The starting design was an antibody Fv modelled against a DNA replication complex GINS family protein from Nitrososphaerota, resting on a largely helical surface. The target sequence, possibly a single domain of the protein, was: MSQPNPINISFLHTFILQESENEAIQKLDPNFYESLSKYIGDLKNEEYDGVEEKIKNSLLSMVTDIASLLLKLRLEKAISTGSDQSTLLDEEKYILDSQKEMEERKGIILSGILSGKTKLLESTTKNQKPQDD

The starting heavy chain (HC) and light chain (LC) were: VH: DVQLQESGPSLVKPSQTLSLTCSVTGDFVENDVRSWIRKFPGNRLEYMGYVLPLGITYYNPSLKSRISITRDTSKNQYYLDLNSVTTEDTATYYCANHNRHYWGQGTLVTVSA VL: DIVLTQSPATLSVTPGNSVSLSCRASQSIGTAIHWYQQKSHESPRLLIKYATQLMSGIPSRFSGSGSGTDFTLSINSVETEDFGMYFCQQSNQVPLTFGGGTKLEIK

This is the structural model for those sequences.
Amino acid sequence: MSQPNPINISFLHTFILQESENEAIQKLDPNFYESLSKYIGDLKNEEYDGVEEKIKNSLLSMVTDIASLLLKLRLEKAISTGSDQSTLLDEEKYILDSQKEMEERKGIILSGILSGKTKLLESTTKNQKPQDD
Amino acid sequence: DVQLQESGPSLVKPSQTLSLTCSVTGDFVENDVRSWIRKFPGNRLEYMGYVLPLGITYYNPSLKSRISITRDTSKNQYYLDLNSVTTEDTATYYCANHNRHYWGQGTLVTVSA
Amino acid sequence: DIVLTQSPATLSVTPGNSVSLSCRASQSIGTAIHWYQQKSHESPRLLIKYATQLMSGIPSRFSGSGSGTDFTLSINSVETEDFGMYFCQQSNQVPLTFGGGTKLEIK
């Protein structure tokens, strides 16, 4: 638990099942995505002839698809109202910061609509301080 | 609510391919892990394999590549093919959602000459 | 493969009494154990996932405990509808495997 497991197919399969079976975002080693990226990169850099190259490409495709599904599942849970986000990884938090900005901007527009403001968007100029204060 | 229903032959001859269908209602077949599990006479259960969203499959090595699990998203179905069956493949076959605990009612398949 | 050994194979109990069913794994599986009930002519029904998590709609007289290699399903005050087969299943490692089952029957 305290050290990262080597990336391997059995782990990817069992973890995707675990993530799928639980409403809570499951615990991953903090360096999981970096380790997975290295595994995929190393696999891509291996050169084989014909048949072995096809086997490598099939493995690469499967690993890539599992990784995409895992990220999708974890982010969908994180977006849910009331979700516990304590097990999110830094890469996932990076993605979610953009969603929080989207929700904040939505709130600003809706407030303006509901209060009858005459202009809902400011100029593209980046001064964000209130000008009428 | 999600419902699963197995369909297919109840009798298959040795050396043939056993083909079963699981029809899914109440959910899209590609939205969940879809599994096949069988129960032998004598109450032994075997997890045969599954298909993930995006179409990734896992098969129990005990089936020695005789197994294939596929799906058809347009019909909202997924399938089991088990090649080269013997009498030892006689069992009740279930389709199941691995992570949502929905099981079909099961279908008994007898392999006999 | 991870072998799950369930004991006893058969457990006779008078309704109203409490019982415990054992599942032992051949190696540590953390808490990745699940419990199913199967009554005659019915499909298996998931009772508990991940050792302790009671599924929605399952009576609170059912509970699970354990981690590592030793796991227990407990039924407090057994009712007549509880008789049948009970299976444990692990999801720590592929292939996924089931225990041999415990038959709970009326004494």

Numbering runs sequentially along each chain, and residues without an HC or LC label belong to the target. All structures and outcomes described here were computed, and none was checked by experiment.

CDR-H2 covered a mostly hydrophobic patch formed by Ile16, Met62, Ile66 and Leu69, with Asp65 alongside. HC Tyr50 hydrogen-bonded to His13 and lay against Leu17. Further along that helix, CDR-H3 met Ser20 and Glu21, and Glu21 also accepted hydrogen bonds from LC Lys49 and LC Tyr50. Each step altered the best design so far, the incumbent.

The first step, HC p.Leu52Ile/p.Asn99Ser, made the modelled interface deteriorate. HC Leu52 had rested on Ile16 and Leu69, while HC Asn99 had touched Glu21 and bonded to the backbone of Ser20. The variant could not be placed reliably, so its contacts were unknown and neither change could be singled out.

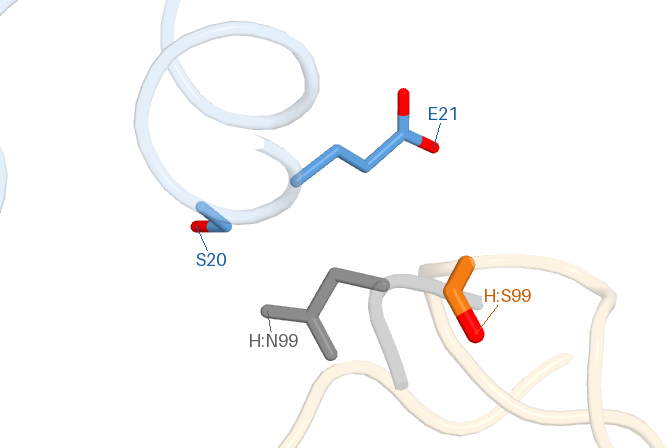
HC p.Asn99Ser near target Ser20 and Glu21, with the old side chain gray, the new one orange and target residues blue. Only one of the repeated predictions is pictured each time, with dashes for its possible hydrogen bonds; the discussion ignores those that don't recur across predictions.

With HC p.Tyr50Phe and LC p.Tyr50Arg, the interface also deteriorated, and no dependable pose emerged. Phenylalanine lacks the hydroxyl that presumably bonded to His13. Arginine might seem a natural partner for Glu21, but it replaced a ring that had both bonded to that residue and lain against it and Gln18. Either loss could have mattered.

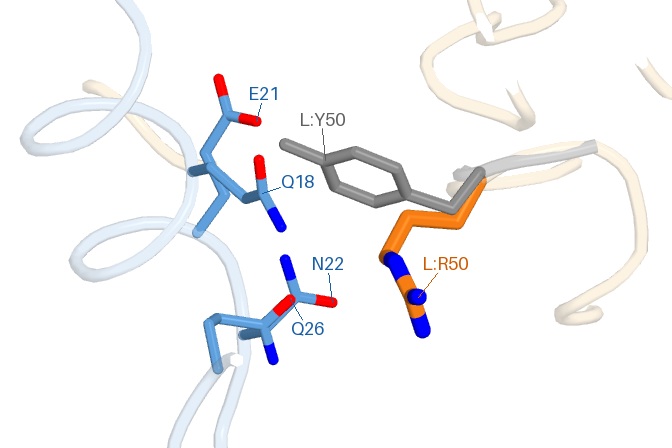
LC p.Tyr50Arg, laid onto the earlier pose, with target Gln18, Glu21, Asn22 and Gln26.

HC p.Pro53Ile, made alone, gave a poorer modelled interface. The proline had sat against Leu69, and the variant's position was uncertain. Although isoleucine is hydrophobic, its branched side chain may have been awkward in this part of CDR-H2.

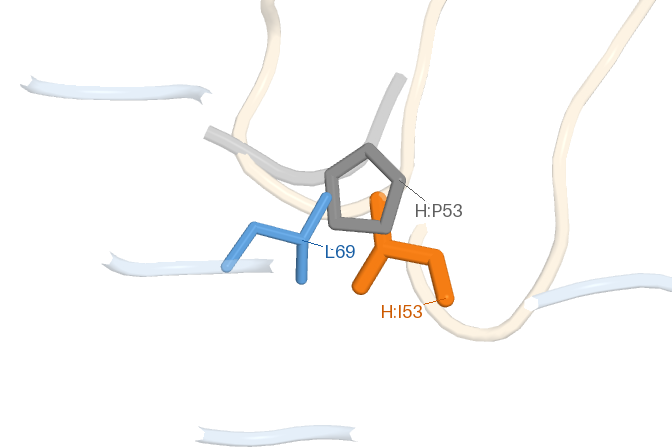
HC p.Pro53Ile beside target Leu69.

HC p.Leu52Ala/p.Gly55Ser improved the modelled interface and became the incumbent. The alanine gave up Ile16 and only grazed Leu69, and the serine, like the glycine before it, made no lasting contact. Elsewhere, HC Ile56 reached Leu69, HC Leu54 met Ser68 and LC Tyr50 bonded to Asn22, while contacts of HC Val33 with Leu17 and LC Tyr50 with Gln18 disappeared. Removing bulk may have let the loop settle differently, although the two changes were not separated.

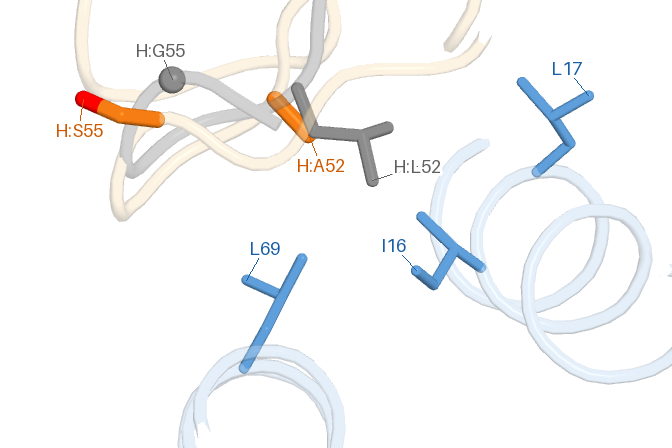
HC p.Leu52Ala/p.Gly55Ser with target Ile16, Leu17 and Leu69.

The interface deteriorated sharply under HC p.Ala52Tyr and LC p.Gln93Asp. The original residues had only brushed Leu69 and Thr14, respectively, yet the variant had no trustworthy placement. A large ring may have crowded CDR-H2, though the new negative charge in CDR-L3 could also have been responsible.

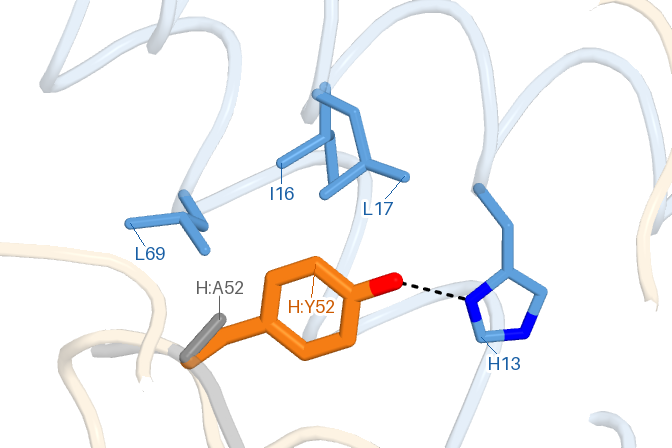
HC p.Ala52Tyr with target His13, Ile16, Leu17 and Leu69.

Introduced by itself, HC p.Asn99Ser improved the interface and was carried forward. In the incumbent, the asparagine had touched Ser20 and Glu21 but no longer formed its original hydrogen bond. Serine kept only the Ser20 contact, and the adjacent HC His98 gained a bond to the backbone of Leu17, suggesting that the shorter side chain let CDR-H3 sit more snugly. This cast suspicion on HC Ile52 in the first step, although the background had since changed.

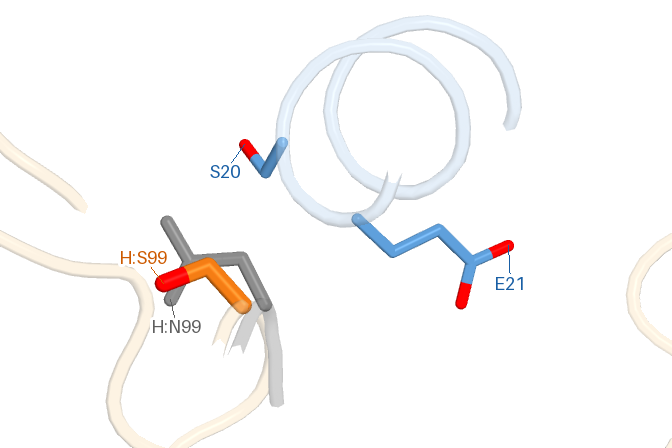
HC p.Asn99Ser with target Ser20 and Glu21.

A large deterioration followed HC p.Tyr50Val and LC p.Tyr50Val, and the pose became unreliable. Valine could reproduce neither the HC tyrosine's hydrogen bond to His13 nor the LC tyrosine's bonds to Glu21 and Asn22, and it offered much less surface for packing.

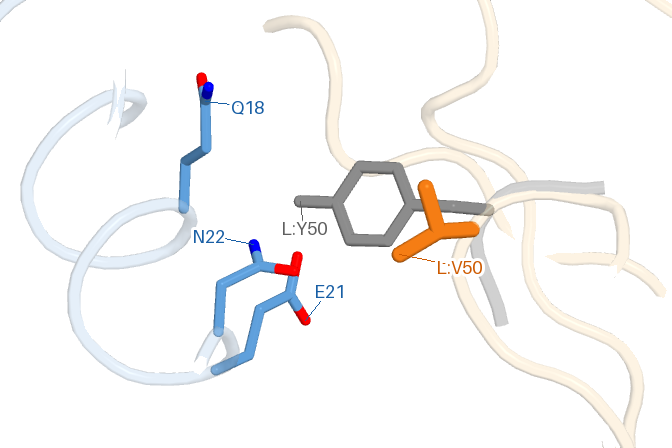
LC p.Tyr50Val, laid onto the earlier pose, with target Gln18, Glu21 and Asn22.

HC p.Pro53Gly/p.Leu54His brought an improvement, and the pair entered the incumbent. The old residues had made nonpolar contacts, both with Leu69 and the leucine also with Ser68. The glycine only skimmed Asp65 and Leu69, but the histidine lay against Asp65 and formed a backbone hydrogen bond with it. HC Ser55, previously idle, now bonded to Asp65 through both backbone and side chain, and HC Ile56 extended to Ile16. Together, the changes seemed to let the loop arrange its hydrogen-bond donors around the carboxylate.

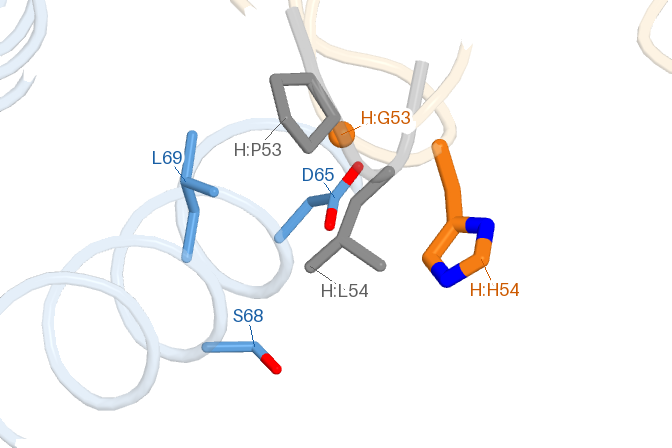
HC p.Pro53Gly/p.Leu54His with target Asp65, Ser68 and Leu69.

After HC p.Gly53Arg/p.His54Arg, the modelled interface was far worse, despite new salt bridges. HC Arg53 touched Leu69 and paired with Glu76, but came close to the positive Lys72. HC Arg54 paired with Asp65 and touched Ser68. The backbone bonds linking HC residues 54 and 55 to Asp65 were lost, as were the HC His98 bond to Leu17 and the HC Ser99 contact with Ser20. Charge pairing apparently could not replace a close fit.

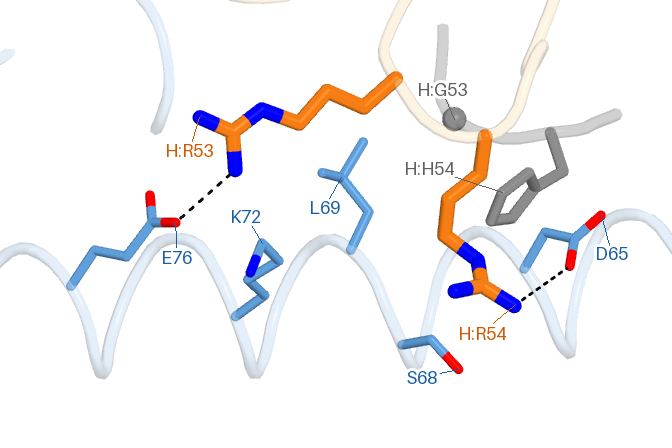
HC p.Gly53Arg/p.His54Arg with target Asp65, Ser68, Leu69, Lys72 and Glu76.

HC p.Ser99Glu likewise caused a marked deterioration. Whereas serine had rested on Ser20, glutamate found no stable partner, and the backbone bonds of HC His98 with Leu17 and LC Ser91 with Gln18 vanished. A longer, acidic side chain near Glu21 probably suffered from both its size and its charge.

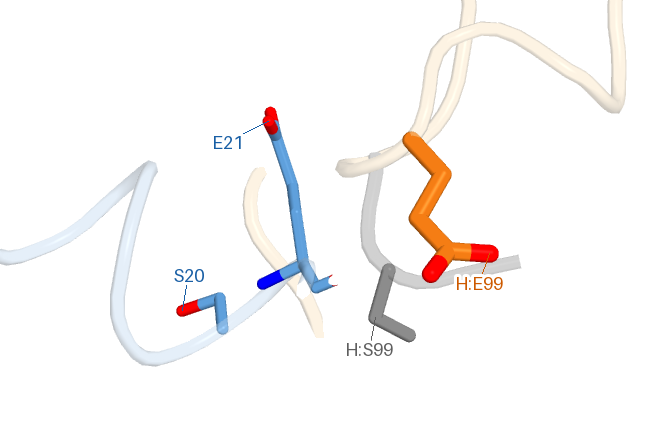
HC p.Ser99Glu with target Ser20 and Glu21.

The single change HC p.Tyr50Trp left the interface much poorer, with no credible pose. Tyrosine had bonded to His13 while packing against both it and Leu17. Tryptophan is also aromatic, but it is broader and carries its donor elsewhere, so aromatic character alone seemed insufficient.

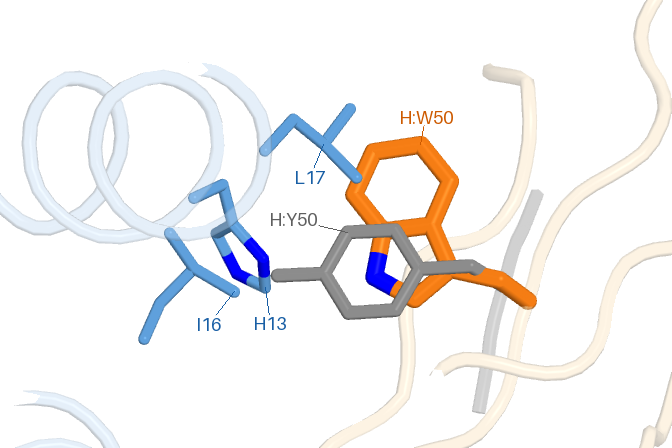
HC p.Tyr50Trp with target His13, Ile16 and Leu17.

With HC p.Tyr50Pro, the interface deteriorated severely and placement was again uncertain. Proline lacks the reach and hydroxyl with which tyrosine engaged His13 and Leu17, and it may also have distorted the strand leading into the loop.

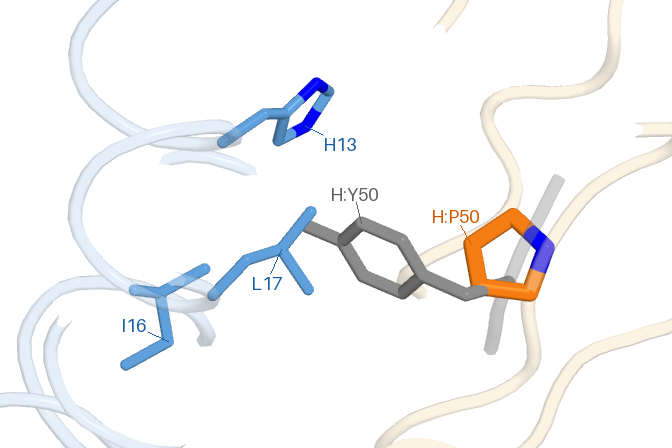
HC p.Tyr50Pro with target His13, Ile16 and Leu17.

Combining HC p.Tyr58Thr with LC p.Tyr50Glu produced a steep deterioration and no well-defined complex. Threonine removed a ring that had leaned on His13, while glutamate put an acid in place of the hydrogen-bond partner of Glu21 and Asn22. Lost packing and repulsion were both plausible causes.

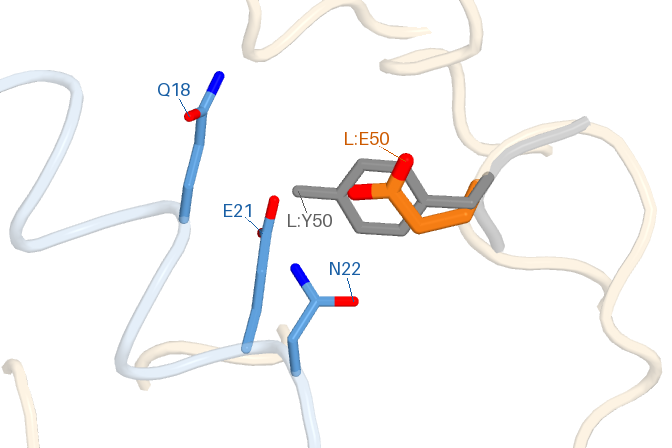
LC p.Tyr50Glu, laid onto the earlier pose, with target Gln18, Glu21 and Asn22.

HC p.Ala52Gly/p.Ser55Asn made the interface deteriorate greatly. Neither new residue held a steady contact, so the alanine's light touch on Asp65 and Leu69 and the serine's bonds to Asp65 were forfeited. HC His54 gained contacts with Ser68 and Leu69, but HC Tyr50 lost its packing on His13, HC Ser99 left Ser20 and LC Ser91 lost its bond to Gln18. Losing the hold on Asp65, or adding flexibility, may have shifted the Fv.

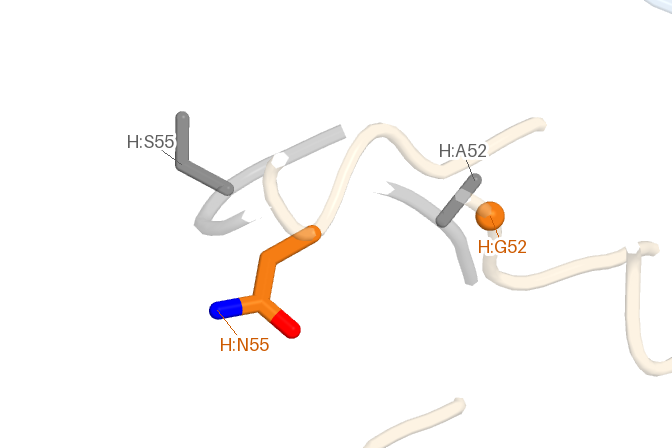
HC p.Ala52Gly/p.Ser55Asn, with the old binder laid onto the new pose and no target residue near enough to be drawn.

The best design overall carried HC p.Leu52Ala/p.Pro53Gly/p.Leu54His/p.Gly55Ser/p.Asn99Ser. Its interface was confidently predicted and ranked far above that of the start. Its sequences were: VH: DVQLQESGPSLVKPSQTLSLTCSVTGDFVENDVRSWIRKFPGNRLEYMGYVAGHSITYYNPSLKSRISITRDTSKNQYYLDLNSVTTEDTATYYCANHSRHYWGQGTLVTVSA VL: DIVLTQSPATLSVTPGNSVSLSCRASQSIGTAIHWYQQKSHESPRLLIKYATQLMSGIPSRFSGSGSGTDFTLSINSVETEDFGMYFCQQSNQVPLTFGGGTKLEIK

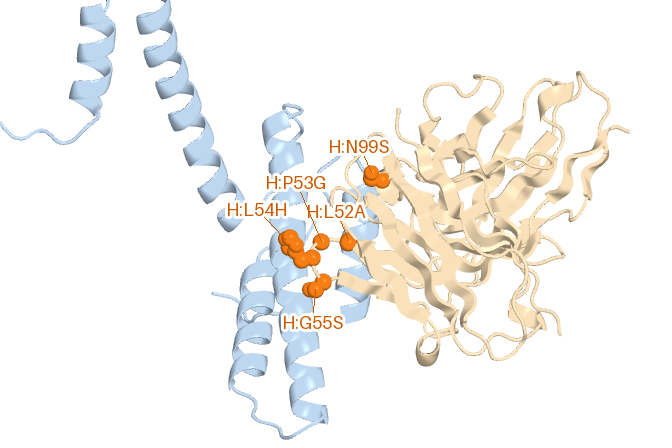
The whole final complex, with the target pale blue, the binder pale orange and side chains differing from the start as orange spheres.

On this target, the predictions favored a compact CDR-H2, with alanine and glycine at HC 52 and 53, histidine and serine at HC 54 and 55 engaging Asp65, and a hydrophobic HC Ile56 covering Ile16, Met62, Ile66 and Leu69. They favored tyrosine at HC 50 against His13 and Leu17, and a small, neutral residue at HC 99 beside Ser20. Glu21 was met by hydrogen-bond donors, including HC His98, LC Lys49, LC Tyr50 and LC Ser91. LC Tyr50 and HC Tyr58 appeared worth keeping, although neither was changed alone. The models argued against bulky or branched residues at HC 52 and 53, acids near Glu21, and salt bridges gained at the expense of backbone hydrogen bonds.